The target is an ABM domain-containing protein from Synechococcales.

Target sequence: MTSFSSIMSFLTSVRTIVKEGEVEKYVEAVRAWEAPTDMNGYFAQTGERSFIFTGVFKNKESLVAARPQMIAHLDSVRDLLEEISADLGVTDPVSGPVLVEKLNWCT

Starting nanobody, numbered sequentially along the chain as the target is: QVQLVESGGGLVQAEGSLRLSCLVSGDDLDYPNAGWYRQAPGKQREFVARIDSAGGIRYADSVRGRFTISKDNSKKTLYLQMGSLQPEDTAVYYCRLYFDESYWGQGTQVTVSS

Structure prediction before any mutation:
């Protein structure tokens, strides 16, 4: 009856590369961003100028509803980002339903 | 549910022009990446052109100066104006919207005869 995908949390992860000298500005922009209220998010540095943002939403509908807010944020920081490739532009995202949670130290 | 439907393909003489359209339904057109790709028989799909949500445009080197990407958000339509067409441009052309997921159309055939 109820679709399995409609009750599953949904994850998106977005990789970025920041232009030379813009790391501190980019980090502060993410810190100041009013993120979607339905998302638990993490922003991590994965290299000197490489970053990943991971957001987990209650369900896919919550992610879809947050797209305009996330796109507006991207557009506000686009000048700080380096093109990853002609194909991808400045972001390299993936997303999918969360199939397994292992939460050993939360709360 | 997001759907993309390409149109405007066909047979055209070398040096001719075609305008491809991609109608988006089920969402707005304003994605971080909206673009055109093409695949010739026996080849991998290749990037042709991209327009981003801030209006930035990028072309593959092989089409720069000959092709123009544009969009009309009110009509939810992405366009590719193709000029100075050559036989090497023969391919199936696909439109794509990309952010957290990729949405693809079924493609439209462009055949350029010499």
């Amino acid at each position: 009856m109820t679709s399995f995908s409609s009750i599953m949390s949904f994850l998106t992860s977005v990789r970025t590369i920041v232009k030379e000298g813009e790391v501190e500005k980019y980090v502060e922009a993410v810190r100041a961003w009013e993120a979607p209220t339905d998302m638990n998010g993490y922003f991590a540095q994965t290299g000197e100028r490489s970053f990943i943002f991971t957001g987990v939403f209650k369900n896919k509908e919550s992610l879809v509803a947050a797209r305009p807010q996330m796109i507006a944020h991207l557009d506000s920081v686009r000048d700080l980002l380096e093109e990853i490739s002609a194909d991808l532009g400045v972001t390299d995202p993936v997303s999918g339903p969360v199939l397994v949670e292992k939460l050993n130290w939360c709360t | 549910q997001v759907q993309l439907v390409e149109s405007g393909g066909g047979l055209v003489q070398a040096e001719g022009s075609l305008r491809l359209s991609c109608l988006v339904s089920g969402d707005d057109l304003d994605y971080p990446n909206a673009g055109w790709y093409r695949q010739a028989p026996g080849k991998q799909r290749e990037f042709v052109a991209r327009i981003d949500s801030a209006g930035g445009i990028r072309y593959a080197d092989s089409v720069r100066g000959r092709f123009t990407i544009s969009k009309d958000n009110s009509k939810k339509t992405l366009y590719l104006q193709m000029g100075s067409l050559q036989p090497e441009d023969t391919a199936v052309y696909y439109c794509r919207l990309y952010f957290d997921e990729s949405y693809w159309g079924q493609g439209t055939q462009v055949t350029v005869s010499s």

All structures and changes in binding described here come from computation, not from experiment.

The first mutant is p.Pro32Ser, in the binder's CDR1, where the proline packs against target Ile71 and Leu74. Predicted affinity is lower. The serine makes no lasting contact, and the binder's hydrogen bonds from Tyr31 to target Arg67 and from Asn33 to the target Leu88 backbone disappear, although new packing forms elsewhere. A small polar residue probably replaces neither the nonpolar surface of proline nor its restraint on the loop.

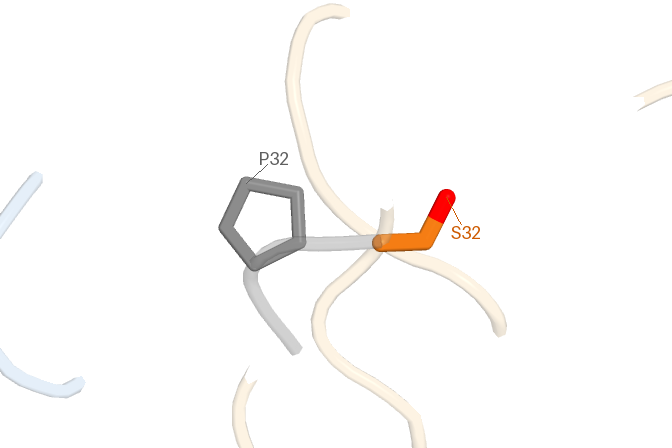
p.Pro32Ser with the old binder laid onto the new pose, the old side chain gray and the new one orange; target residues, blue in close-ups, are too distant to be drawn. In every panel, a dashed line is a polar contact in that particular model; a bond that most other predictions lack is treated as absent in the text.

Next door, p.Tyr31Lys replaces the tyrosine that hydrogen-bonds to target Arg67. The change is computed to be unfavorable. The lysine only grazes target Ile71, and binder Asp27 loses its salt bridge to target Arg67. A flexible, positively charged side chain is probably a poor partner for an arginine compared with an aromatic ring.

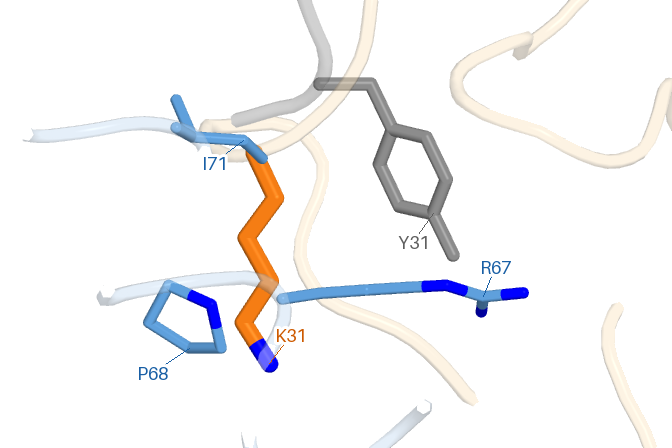
p.Tyr31Lys with target Arg67, Pro68 and Ile71.

In CDR2, p.Ala54Gln lengthens a residue that only brushes target Asp75 and Arg78. The replacement is predicted to be neutral, and the alanine stays. The glutamine packs on both target residues and hydrogen-bonds to Arg78 and the Asp75 backbone. These bonds may do little more than repay the cost of shedding water and fixing a flexible side chain.

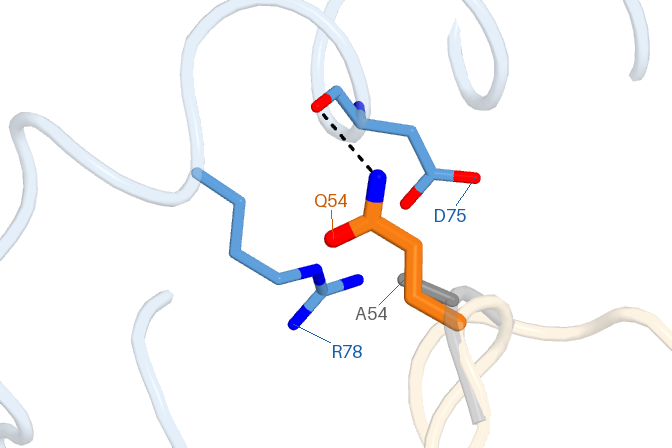
p.Ala54Gln with target Asp75 and Arg78.

With p.Tyr31Trp, a larger aromatic residue takes the place of the tyrosine hydrogen-bonded to target Arg67. Predicted affinity is about the same, and the tyrosine is retained. The tryptophan packs against that arginine without the hydrogen bond. Taken with the lysine result, this suggests that a ring beside target Arg67 matters more than the hydroxyl group.

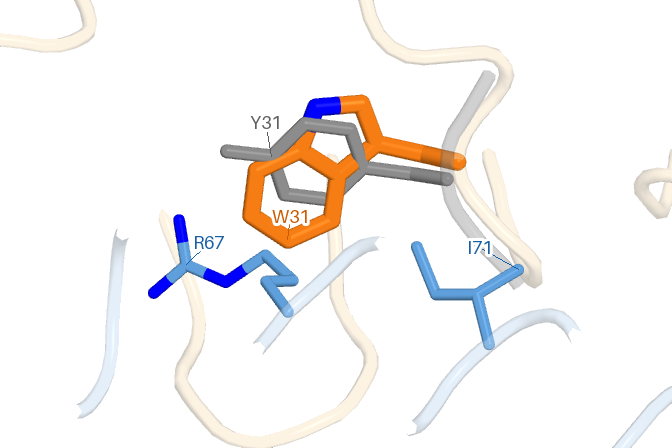
p.Tyr31Trp with target Arg67 and Ile71.

The mutant p.Pro32Glu puts a negative charge where the binder's proline rests on target Ile71 and Leu74. It is predicted to destabilize the complex severely. No reliable binding arrangement emerges, so new contacts cannot be assigned. A carboxylate is probably costly against this hydrophobic patch, and the loop again loses the stiffness of proline.

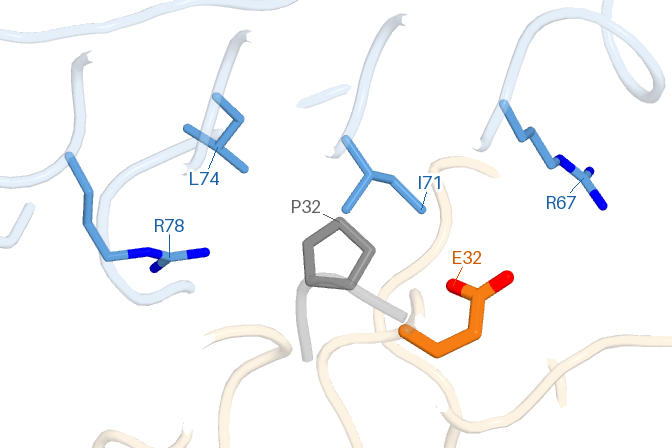
p.Pro32Glu laid onto the earlier design's pose, with target Arg67, Ile71, Leu74 and Arg78.

In CDR3, p.Glu101Trp exchanges the glutamate that forms a salt bridge with target Lys60 for a large aromatic residue. The predicted effect is negligible, and the replacement is not kept. The tryptophan packs on the same lysine, while binder Phe47 loses contact with target Asp87. Packing against the lysine can apparently stand in for the charge pair.

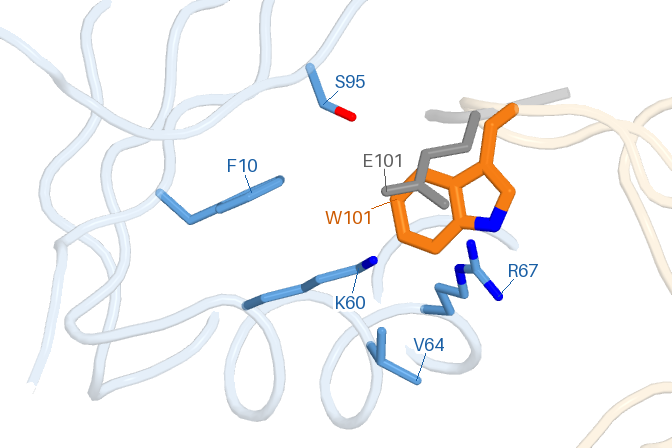
p.Glu101Trp with target Phe10, Lys60, Val64, Arg67 and Ser95.

At the end of CDR3, p.Tyr103Gln replaces another tyrosine that hydrogen-bonds to target Arg67. Predicted affinity is much lower. The mutant cannot be placed on the target with confidence. Glutamine can also form hydrogen bonds, so the missing feature may be the ring, either for its reach or for its support of the loop.

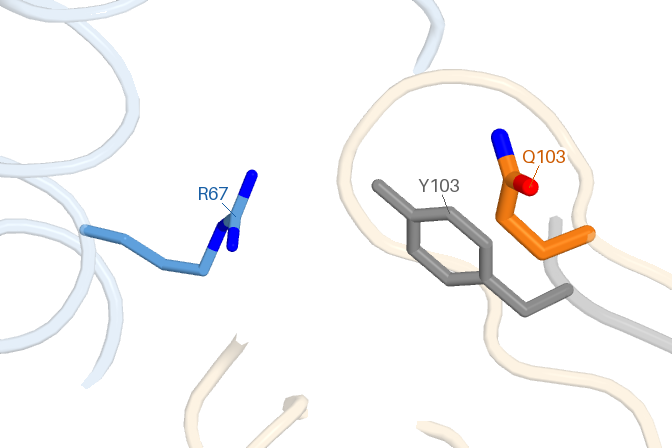
p.Tyr103Gln with target Arg67.

Binder Asp100 in CDR3 forms a salt bridge with target Arg67, packs on target Leu63 and hydrogen-bonds through its backbone to target Ser95. Its replacement, p.Asp100His, is predicted to be deleterious. The histidine keeps the backbone bond, hydrogen-bonds to target Thr12 and packs on target Thr12, Leu63, Met70 and Pro93, but the salt bridge is gone. The wider contact probably fails to make up for losing a negative charge near the arginine.

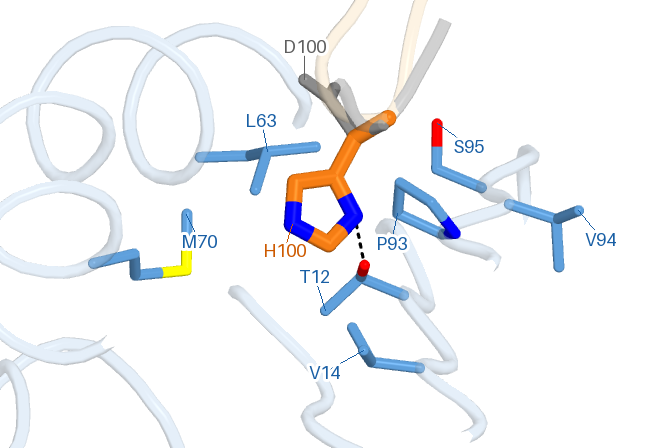
p.Asp100His with target Thr12, Val14, Leu63, Met70, Pro93, Val94 and Ser95.

The mutant p.Pro32Gln places an uncharged amide at the CDR1 position that packs on target Ile71 and Leu74. This is computed to be strongly unfavorable. As with glutamate, no trustworthy pose is found, so charge alone is unlikely to be the problem. All three polar replacements give up the compact nonpolar ring, and the two longer ones may also crowd the target helix.

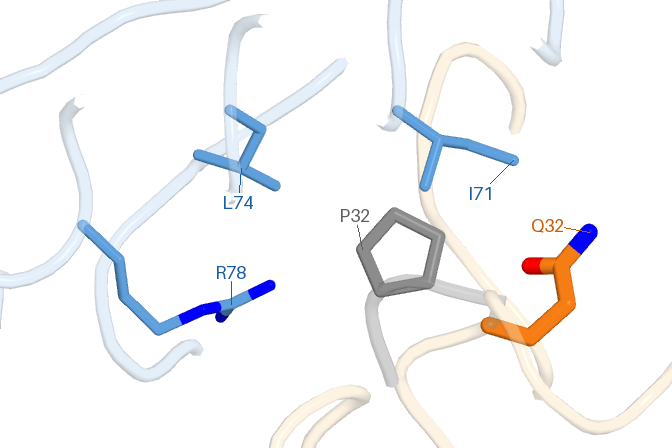
p.Pro32Gln with target Ile71, Leu74 and Arg78.

In p.Tyr103Thr, a short, branched side chain supplies the hydroxyl group in place of the tyrosine bonded to target Arg67. The predicted effect is strongly negative. The binding geometry is too uncertain to read contacts from. A hydroxyl so close to the backbone presumably offers neither the reach nor the bulk of tyrosine.

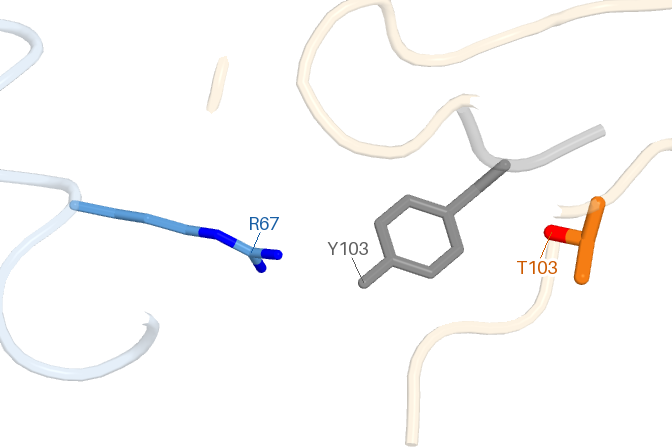
p.Tyr103Thr laid onto the earlier design's pose, with target Arg67.

At the same position, p.Tyr103Asp trades the tyrosine and its hydrogen bond to target Arg67 for a short acidic residue. The mutant is predicted to destabilize the complex greatly. Again there is no dependable pose, even though aspartate could in principle pair with arginine. The three replacements together suggest a need for tyrosine's size and shape that polarity or charge cannot meet.

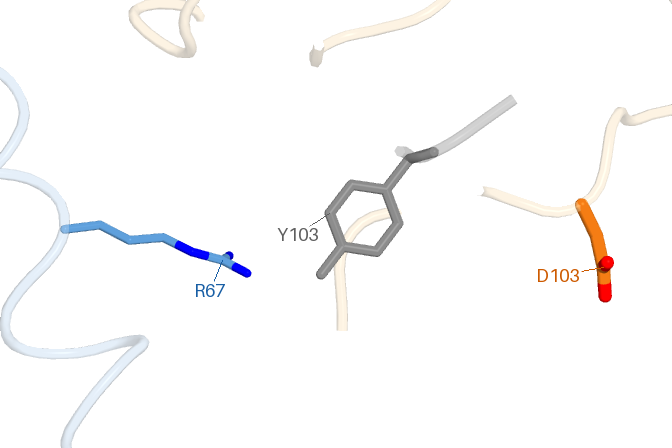
p.Tyr103Asp laid onto the earlier design's pose, with target Arg67.

Back in CDR1, p.Asp30Asn removes the charge from a residue that has only glancing contact with target Ile71. Predicted affinity is higher, and this mutant becomes the best design so far. The asparagine touches the isoleucine just as lightly. Elsewhere, binder Asp100 gains a hydrogen bond and packing with target Ser95 and leaves target Leu63. A neutral amide may sit more easily beside a hydrophobic residue, but the local contacts do not explain the gain.

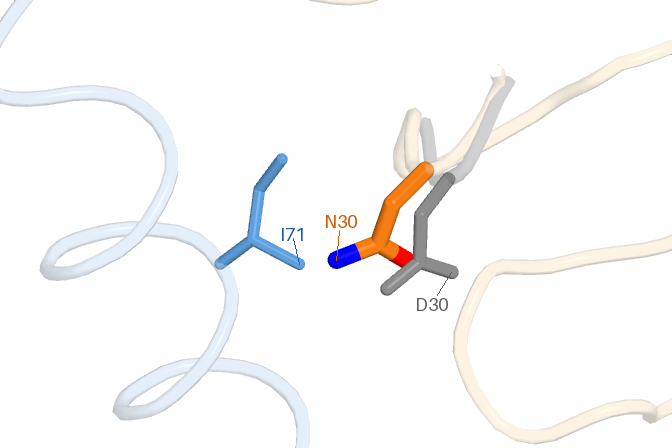
p.Asp30Asn with target Ile71.

On this Asn30 background, p.Asp52Glu adds a methylene group to the CDR2 aspartate that packs on target Arg78 and forms a salt bridge with it. The replacement is predicted to be deleterious. The glutamate keeps both interactions, but binder Tyr98 shifts from target Pro93 to the target Asp87 backbone, and binder Phe99 loses its packing on target Arg67. The shorter acid may fit the spacing better, although the contacts leave the cause uncertain.

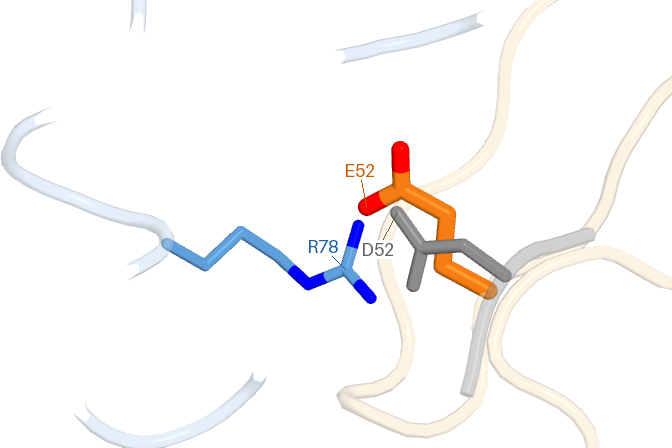
p.Asp52Glu with target Arg78.

The mutant p.Phe99His, also carrying Asn30, alters the CDR3 ring that packs on target Arg67, Met70 and Ile71. The change is computed to be unfavorable. The histidine retains only the arginine contact. Binder Tyr31 loses its hydrogen bond to target Arg67 and binder Pro32 leaves target Leu74, while binder Asp100 gains packing on target Pro93 and Val94. The smaller, more polar ring is probably a poorer match for methionine and isoleucine.

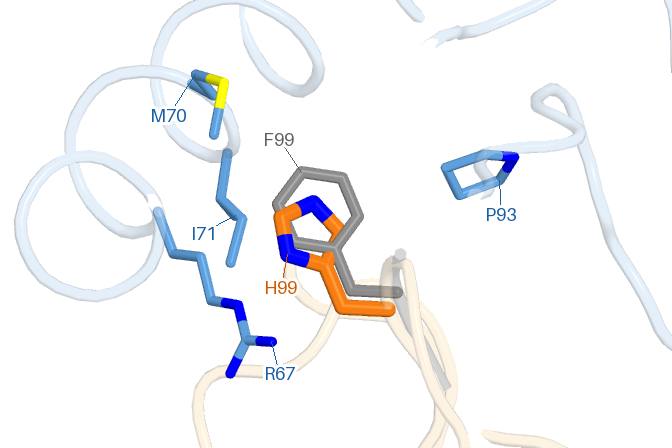
p.Phe99His with target Arg67, Met70, Ile71 and Pro93.

Added to the best design so far, p.Ala54Asn puts a short amide where the alanine lightly touches target Asp75 and Arg78. Predicted affinity is essentially unchanged, so the alanine remains. The asparagine packs on both residues, while binder Phe99 loses contact with target Arg67. As with glutamine, extra contact here seems to bring no net benefit.

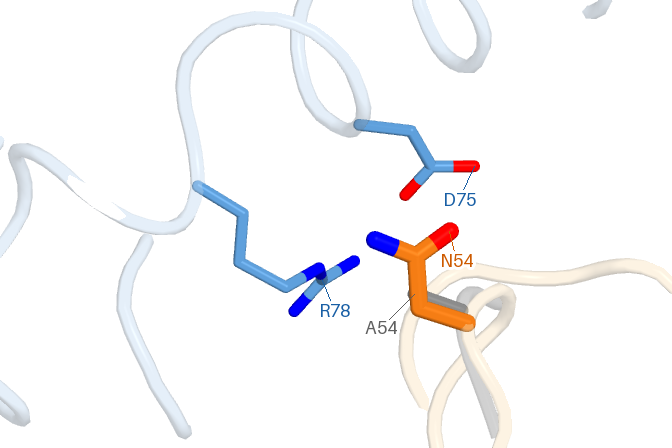
p.Ala54Asn with target Asp75 and Arg78.

Again on the Asn30 background, p.Asp28Thr replaces a CDR1 aspartate that has no persistent contact with the target. It is predicted to be beneficial and is kept. The threonine makes no lasting contact either. Binder Ala54 now packs on target Asp75, binder Pro32 leaves target Leu74, and binder Tyr98 moves from target Leu88 and Pro93 to target Asp87. A similar tyrosine shift accompanies p.Asp52Glu, so it does not by itself explain the gain. The effect is probably indirect, through loop shape or reduced negative charge.

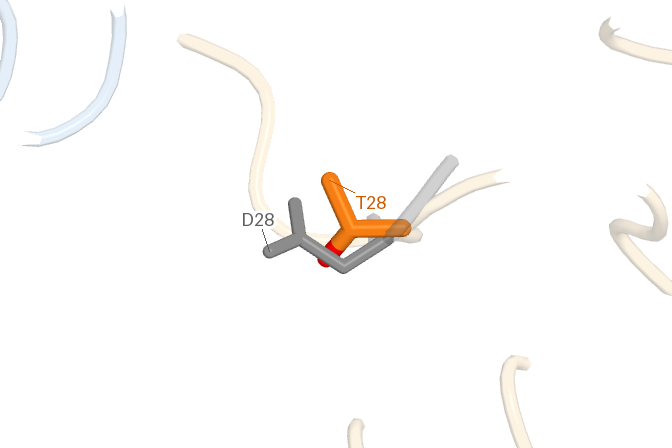
p.Asp28Thr, with no target residue near enough to be drawn.

The best design overall combines p.Asp28Thr and p.Asp30Asn. Its predicted affinity is much higher than that of the starting nanobody, and its interface is modelled with moderate confidence.

Final sequence: QVQLVESGGGLVQAEGSLRLSCLVSGDTLNYPNAGWYRQAPGKQREFVARIDSAGGIRYADSVRGRFTISKDNSKKTLYLQMGSLQPEDTAVYYCRLYFDESYWGQGTQVTVSS

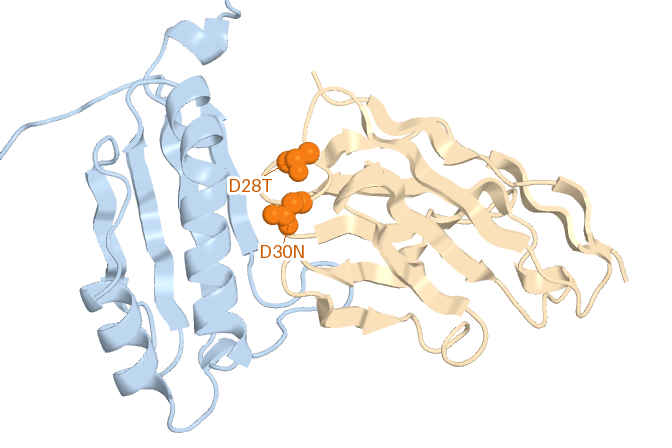
The final complex, with the target pale blue, the binder pale orange and the side chains that differ from the start as orange spheres.

The predictions favor a binder that meets the target helix around Arg67 and Ile71 with rings. Binder position 31 suits an aromatic residue beside target Arg67, and position 32 suits proline against target Ile71. Position 99 prefers phenylalanine to histidine, and in the final model it lies on target Val14, Thr91 and Pro93. Position 103 favors tyrosine over every replacement tried, although it has no steady target contact in that model, so its role may be partly structural.

Short acids are preferred at binder position 52, which pairs with target Arg78, and at position 100, which ends up against target Pro93, Val94 and Ser95. Binder Ser53 hydrogen-bonds to target Asp75 and Arg78. The target loop from Glu83 to Leu88 is held by binder Asn33, Tyr37, Phe47, Arg50, Arg58 and Tyr98. None of these residues is varied here, nor is Ser53, so their importance rests on modelled contacts alone.

Binder positions 54 and 101 tolerate the larger residues tried, with no predicted gain. The predictions weigh against lysine at 31, polar residues at 32, histidine at 99 or 100, a longer acid at 52 and smaller polar residues at 103. They favor uncharged threonine and asparagine over aspartate at 28 and 30, two CDR1 positions with little or no contact with the target.